# A minibinder for a Saccharibacillus response regulator

The target is a response regulator from Saccharibacillus.

Target sequence: MPEQPLQVLYVEDDRSSMLLMRHIFRKKLPGIELLEAATAEEGVAIARSTFPALILTDIYLPGLDGFAMIQKMREYPETRNIPLWAVSASVMKADLDKGEQAGFERYIRKPISTRVLVALLEERLGSKKETGNEI

Starting binder sequence: SDKDAARFKKYIKITRKGFKKFEKNNPKAVAKVKKLLGGDEEYEEAINENIAAFANLMMFDDDYEDDMRDLFVELGFSKSDFKKFIKLVKKQ

Predicted structure:
Amino acid sequence: MPEQPLQVLYVEDDRSSMLLMRHIFRKKLPGIELLEAATAEEGVAIARSTFPALILTDIYLPGLDGFAMIQKMREYPETRNIPLWAVSASVMKADLDKGEQAGFERYIRKPISTRVLVALLEERLGSKKETGNEI
Amino acid sequence: SDKDAARFKKYIKITRKGFKKFEKNNPKAVAKVKKLLGGDEEYEEAINENIAAFANLMMFDDDYEDDMRDLFVELGFSKSDFKKFIKLVKKQ
Repeated sequence: MPEQPLQVLYVEDDRSSMLLMRHIFRKKLPGIELLEAATAEEGVAIARSTFPALILTDIYLPGLDGFAMIQKMREYPETRNIPLWAVSASVMKADLDKGEQAGFERYIRKPISTRVLVALLEERLGSKKETGNEI
Repeated sequence: SDKDAARFKKYIKITRKGFKKFEKNNPKAVAKVKKLLGGDEEYEEAINENIAAFANLMMFDDDYEDDMRDLFVELGFSKSDFKKFIKLVKKQ
């Protein structure tokens, strides 16, 4: 049987953030395939066709934002249980409360710490590197 | 945290200053990469994107030099160009 790689979808309109994430996955998480979307609409479509193990989404996207995205994801049986992590420059308590109410599993602060992100992804997805106690 | 944001801005400034000096010292390499990327605007966009990534790597990655070199070469510069660039960054 062909081995299916774990897939993580990243929804981000900022090209520098996508460049960094692409580098992180290539160099630090080679067992996980990164899927990329520049809009929430594209992200929903990709999630519905590929069923990624986890979605990382910027909260503040042009058009449909990350909150609208998670709401859309919950409308479909095939995507309603996919965990979503919010990525945001803002971590005000009101934003954290709103994210929890919307159903985000985790909040990640920008600028993204490469070491912390890798550790969190390895812990959540069970990669070859076992670094779960360093968070 | 506010301290992480301040540190990130510092690394942006250091990296951009080093890169501007590299550009001044290596105009032929810059011209070659501008042509590969499709012109001045495409070049500046690519550089700005990479400056932000470099700053993040310097701040959060113990092996940042290798990762920065990989990205620098992907822009179209040589490994030799990277050695000149990183030296200017490290002098600050």

All structures and outcomes here are computed predictions, untested by experiment.

## Helix 3 and the target's Arg15 and Pro111–Ser113 loop

Variant Glu49→Asp, set against the target, shows a predicted gain in affinity. Both side chains, on the binder's third helix, pack against the target's Arg15 and Ser16 and form a salt bridge with Arg15. The contacts do not explain the gain, though the shorter aspartate may hold its charge in place more easily. This variant becomes the template, the best design so far, on which new mutations are made.

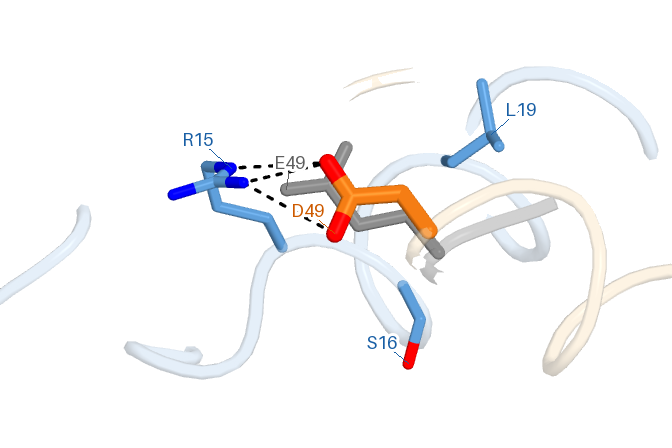
Glu49→Asp beside the target's Arg15, Ser16 and Leu19, with the old side chain gray, the new one orange and target residues blue. In every panel, a dashed line is a polar contact in that particular model; only those that persist from model to model count as bonds in the text.

Provided Asn48→Glu + Leu57→Met + Phe60→Met are present, the binder's predicted hold loosens sharply. In the template, Asn48 has no steady partner, Leu57 rests on the target's Leu20, and Phe60 covers its Pro111–Ser113 loop. The variant cannot be placed reliably, and no single mutation can be blamed.

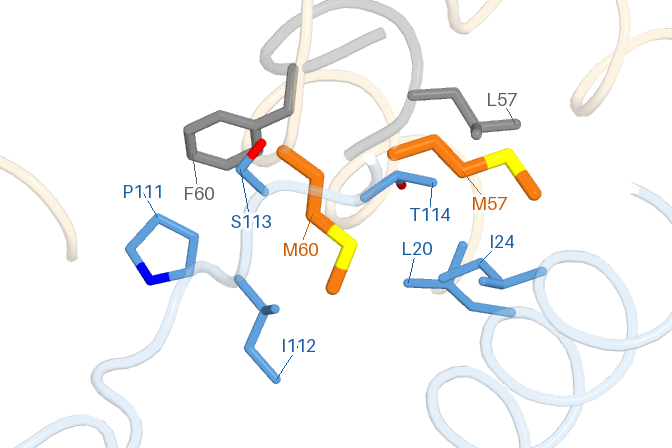
Leu57→Met and Phe60→Met near the target's Leu20 and Pro111–Thr114.

In the Phe60→Met variant, the modelled interaction is greatly weakened. Methionine keeps the loop contacts and reaches the target's Leu20, and the binder's Glu45 meets Arg15, but its Asn56 leaves Leu20. A flexible chain may replace a flat ring poorly in this template.

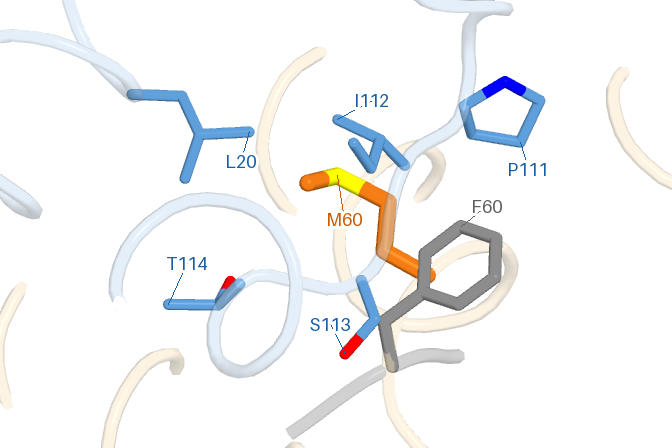
Phe60→Met with the target's Leu20 and Pro111–Thr114.

## Helix 4 and the loop before it

If Phe60→Met + Asp67→Ser + Glu74→Asp are introduced, binding is expected to weaken greatly. On the template's fourth helix, Asp67 hydrogen-bonds to the target's His23 and pairs with Lys28, while Glu74 pairs with Arg26. No dependable binding arrangement emerges, and Met60 is already costly by itself here.

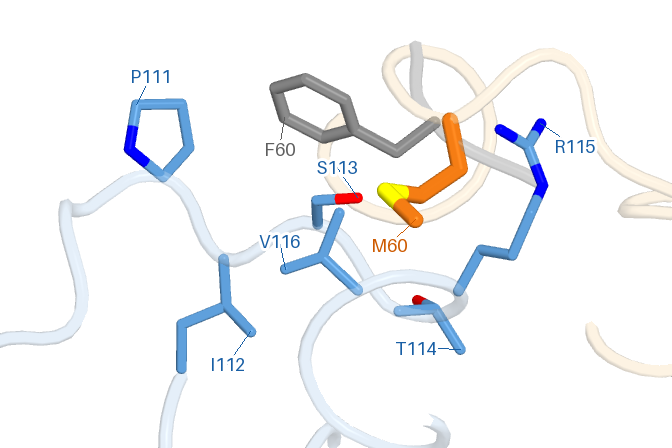
Phe60→Met near the target's Pro111–Val116, with the variant laid onto the template's pose.

Bearing Asn50→Arg + Asp67→Ser + Leu71→Val, the binder is predicted to bind less strongly. Arg50 still touches the target's Leu19. Ser67 retains His23 but gives up the Lys28 salt bridge, which the binder's Asp63 takes over. Val71 keeps Leu19 but loses His23, and the binder's Met59 leaves Pro111. Thinner packing is a plausible cause, though the mutations are not separated.

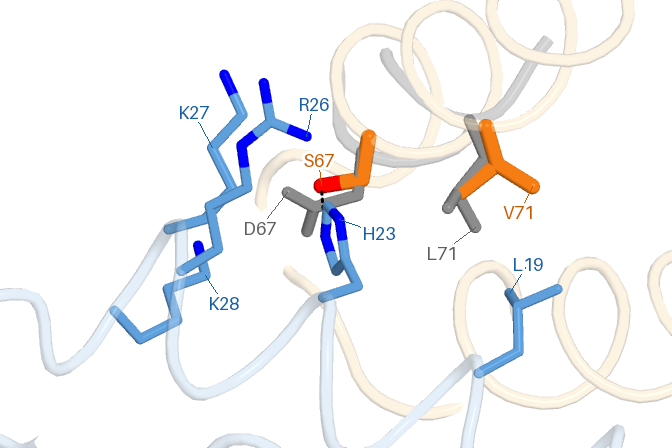
Asp67→Ser and Leu71→Val facing the target's Leu19, His23 and Arg26–Lys28.

With Asp61→Val + Asp62→Glu + Glu74→Leu in place, the binder appears to fall far below the template in predicted affinity. The original residues pair with the target's Lys28, Arg115 and Arg26, respectively, and the variant has no reliable placement. Valine and leucine cannot form salt bridges, so lost charge pairing may be responsible.

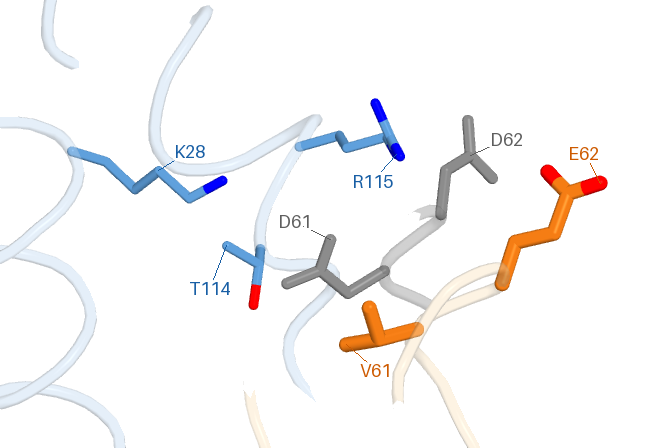
Asp61→Val and Asp62→Glu near the target's Lys28, Thr114 and Arg115.

## Along helix 3, from Ser16 to the target's loop

Variant Phe60→Pro shows a loss in computed affinity. Of the target loop that phenylalanine covers, proline touches only Ser113. The binder's Asp49 also stops packing on Ser16, and its Asn56 on Leu20. Proline offers less surface and lacks the backbone NH that helices rely on, and either could matter.

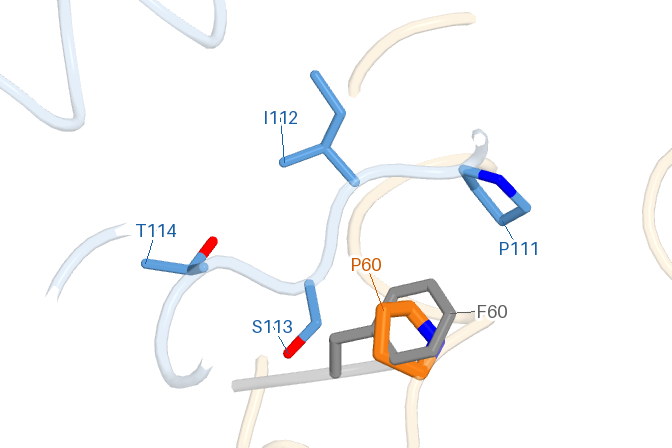
Phe60→Pro against the target's Pro111–Thr114.

Provided Ala52→Gly is present, the binder's hold is predicted to tighten. Either residue only grazes the target's Ser16, so the changes lie nearby: the binder's Asp49 trades packing on Ser16 for a backbone hydrogen bond, and its Ala53 meets Leu20. Glycine usually destabilizes a helix, but removing the methyl group may let this one settle closer. Gly52 joins Asp49 in the template.

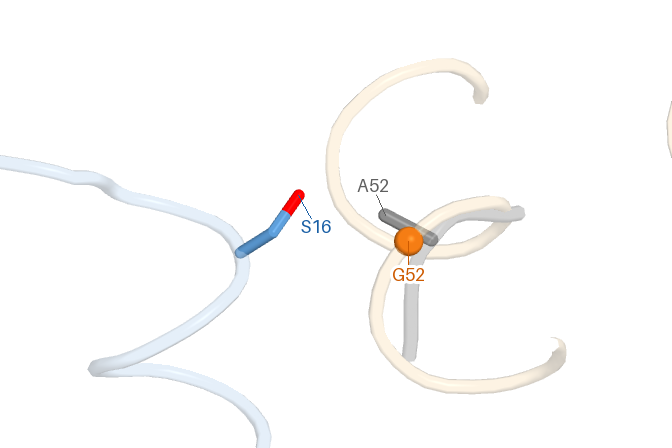
Ala52→Gly beside the target's Ser16.

In the Asp49→Phe variant, the predicted interaction is severely weakened. Aspartate supplies the salt bridge to the target's Arg15 and the backbone hydrogen bond with Ser16, whereas the variant finds no convincing position. A bulky, uncharged ring probably suits this polar spot badly.

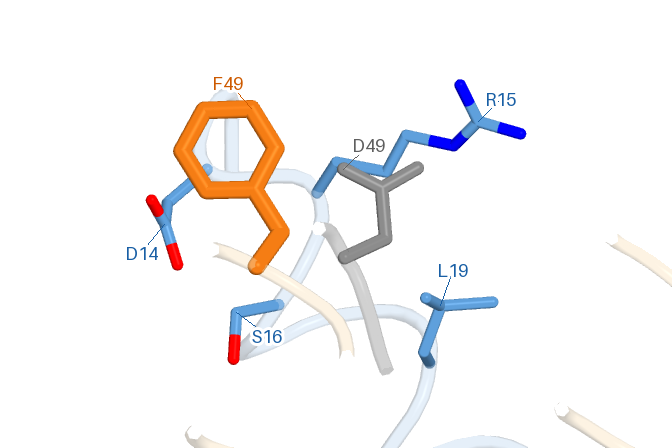
Asp49→Phe near the target's Asp14, Arg15, Ser16 and Leu19.

If Phe60→Met is introduced into this newer template, predicted binding stays about the same. Methionine trades the target's Pro111 for Leu20 and Thr114, and the binder's Asp61 gains hydrogen bonds to Thr114. Meanwhile its Phe8, Asn50 and Ala53 lose Pro111, Leu19 and Leu20, respectively. The mutation was costly before Gly52 arrived, so its effect seems to depend on its surroundings. The template keeps Phe60.

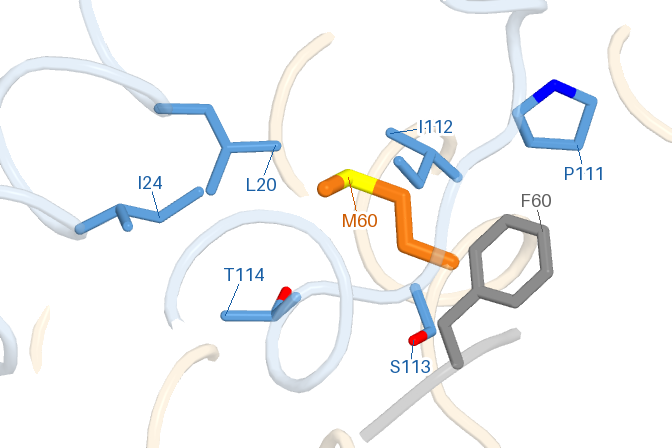
Phe60→Met among the target's Leu20, Ile24 and Pro111–Thr114.

## The patch around the target's Leu19, Leu20 and His23

Bearing Phe60→Met + Asp67→Ser + Leu71→Val, the binder is expected to bind far less strongly. The original residues hold the target's Pro111–Ser113 loop, His23, Lys28 and Leu19. The variant's placement is too uncertain to show which contacts survive.

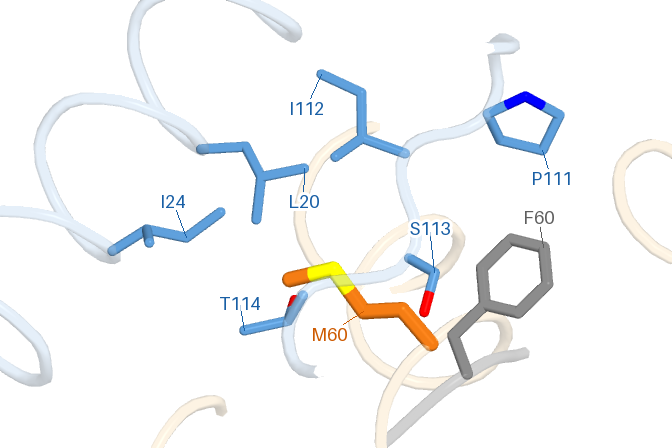
Phe60→Met near the target's Leu20, Ile24 and Pro111–Thr114, with the variant laid onto the template's pose.

With Leu71→Val alone, the binder appears to underperform the template by a wide predicted margin. Valine still touches the target's Leu19 and His23, but the binder's Asn50, Ala53 and Met59 lose their packing on Leu19, Leu20 and Pro111. New polar contacts with Ser16 and Lys28 do not compensate. The shorter side chain may shift the whole binder, and it could account for the preceding loss too.

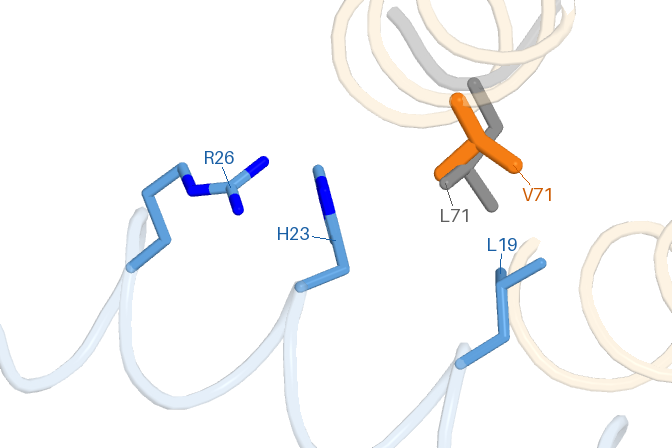
Leu71→Val facing the target's Leu19, His23 and Arg26.

Variant Phe60→Ala + Asp67→Ser + Leu71→Val shows a large predicted loss in affinity. Side chains that meet the target's Pro111–Ser113 loop, His23 and Leu19 all shrink, and no trustworthy complex results. Since Val71 is damaging alone, this says little about the other mutations.

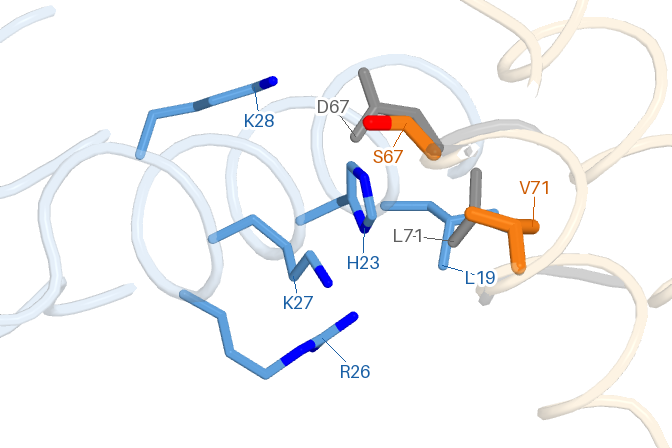
Asp67→Ser and Leu71→Val near the target's Leu19, His23 and Arg26–Lys28, with the variant laid onto the template's pose.

Provided Leu57→Val is present, the modelled hold loosens sharply. Leucine packs against the target's Leu20, which valine scarcely reaches. The binder adds polar contacts with Ser16, Arg115 and Lys28, but these apparently cannot replace close hydrophobic packing.

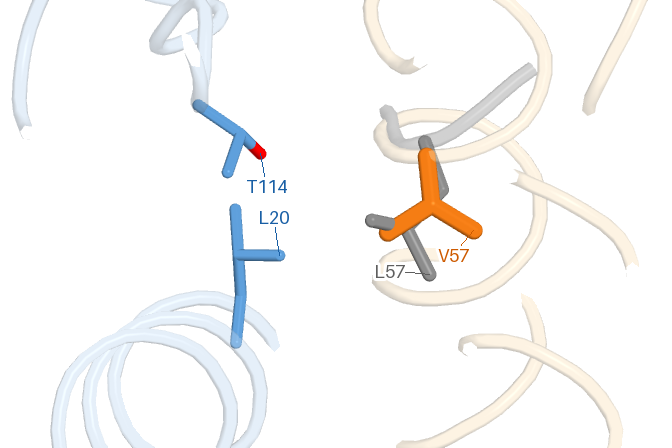
Leu57→Val beside the target's Leu20 and Thr114.

## The rim and center of the interface

In the Glu45→Gln + Phe60→Met + Asp67→Ser variant, the predicted interaction is greatly strengthened. Gln45, on helix 3, packs against the target's Arg15, which glutamate only brushed. Met60 covers Pro111–Ser113 as phenylalanine did, and Ser67 keeps its packing and hydrogen bond with His23 without the Lys28 salt bridge. Met60 alone was neutral on this template, so the gain presumably needs one or both of its companions, but neither is isolated. All three enter the template.

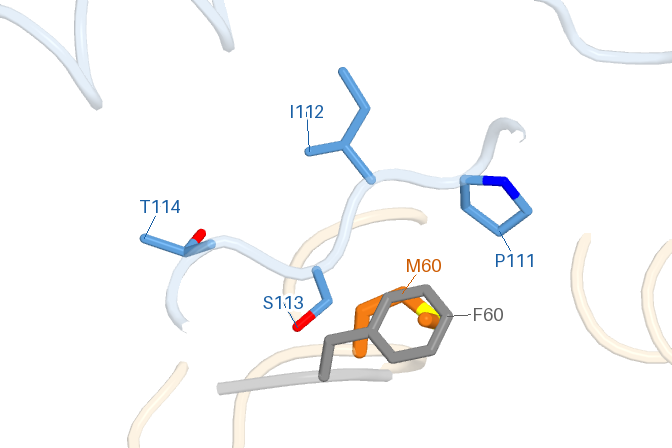
Phe60→Met against the target's Pro111–Thr114.

If Asn56→Gly is introduced, binding is predicted to weaken. Asparagine, on helix 3, packs between the target's Leu20 and Pro111 and hydrogen-bonds to the backbone of Ile112. Glycine makes only a glancing contact with Leu20. Despite new packing elsewhere, the binder's Phe8 and Met60 also leave Pro111, suggesting that Asn56 helps position the binder against the loop.

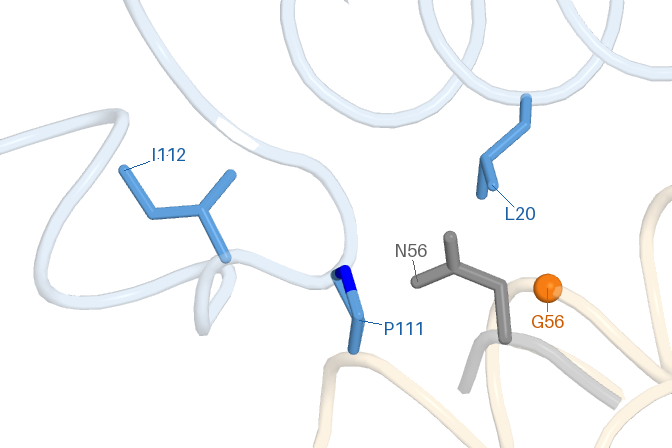
Asn56→Gly with the target's Leu20, Pro111 and Ile112.

Bearing Glu23→Asn + Leu71→Ile + Glu74→Asp, the binder binds with roughly unchanged predicted strength. Its position 23, on helix 1, has no steady target contact either way. Ile71 keeps the target's Leu19 and His23, and Asp74 keeps the Arg26 salt bridge. Isoleucine branches like valine but matches leucine in size, hinting that bulk matters at 71. These mutations are not carried forward.

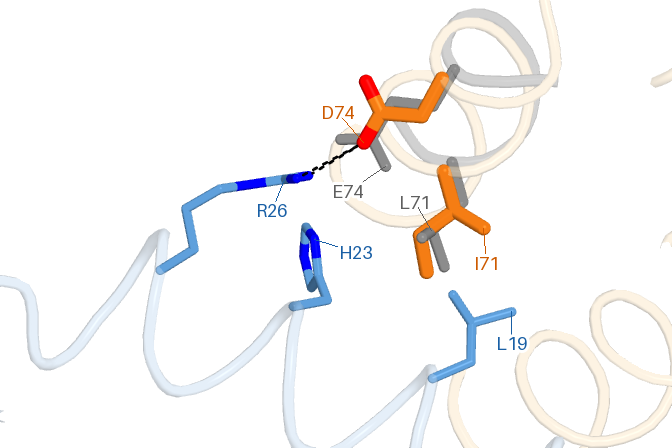
Leu71→Ile and Glu74→Asp facing the target's Leu19, His23 and Arg26.

With Asp49→Glu + Met60→Ala + Asp62→Glu in place, the binder appears to trail the template badly in computed affinity. Glu49 preserves the contacts with the target's Arg15 and Ser16, but Ala60 loses Ile112 and Glu62 loses a faint touch on Arg115. The binder's Phe8, Gln45 and Asn48 also let go of Pro111, Arg15 and Ser16. Reduced loop coverage and reversal of the earlier gain at 49 may both contribute.

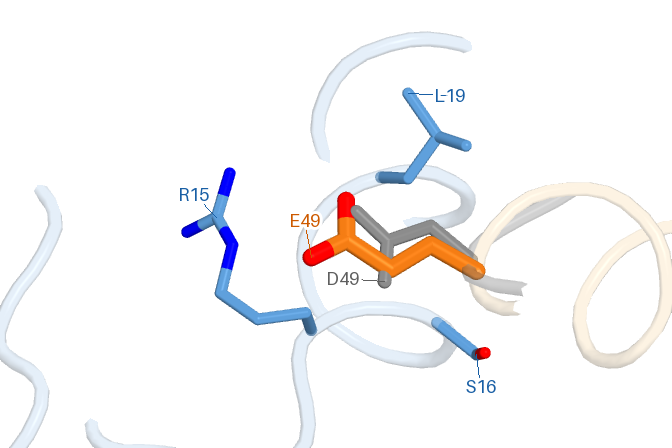
Asp49→Glu beside the target's Arg15, Ser16 and Leu19.

## The whole interface

The best design carries Glu45→Gln + Glu49→Asp + Ala52→Gly + Phe60→Met + Asp67→Ser. It is predicted to bind far better than the starting binder, with a confidently modelled interface.

Final sequence: SDKDAARFKKYIKITRKGFKKFEKNNPKAVAKVKKLLGGDEEYEQAINDNIGAFANLMMMDDDYEDSMRDLFVELGFSKSDFKKFIKLVKKQ

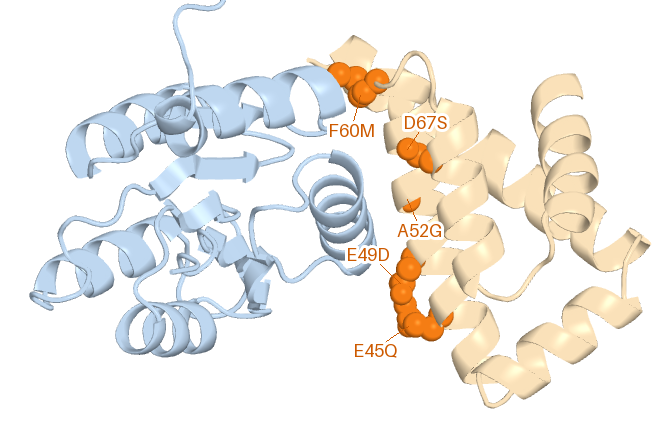
The final complex, with the target pale blue, the binder pale orange and side chains that differ from the start shown as orange spheres.

At the center, the predictions favor substantial hydrophobic side chains: binder Leu57 against the target's Leu20, and leucine or perhaps isoleucine at 71 against Leu19 and His23. The target's Pro111–Ser113 loop is best met by Asn56, which hydrogen-bonds to its backbone, and by phenylalanine or, in the right surroundings, methionine at 60. The binder's Phe8 and Met59 add packing on Pro111.

Around the target's Arg15 and Ser16, the predictions favor a short acid at binder position 49 and glycine at 52. Gln45 by Arg15 and Ser67 by His23 succeed together with Met60, though their separate worth is unknown. Acids at binder positions 70 and 74 pair with the target's Lys27 and Arg26, while a salt bridge to Lys28 appears dispensable.

The predictions disfavor valine at binder positions 57 and 71, glycine at 56, an aromatic ring at 49, and proline and probably alanine at 60. Replacing the binder's acids at 61 and 74 with hydrophobic residues also looks risky, although those changes appear only in combination.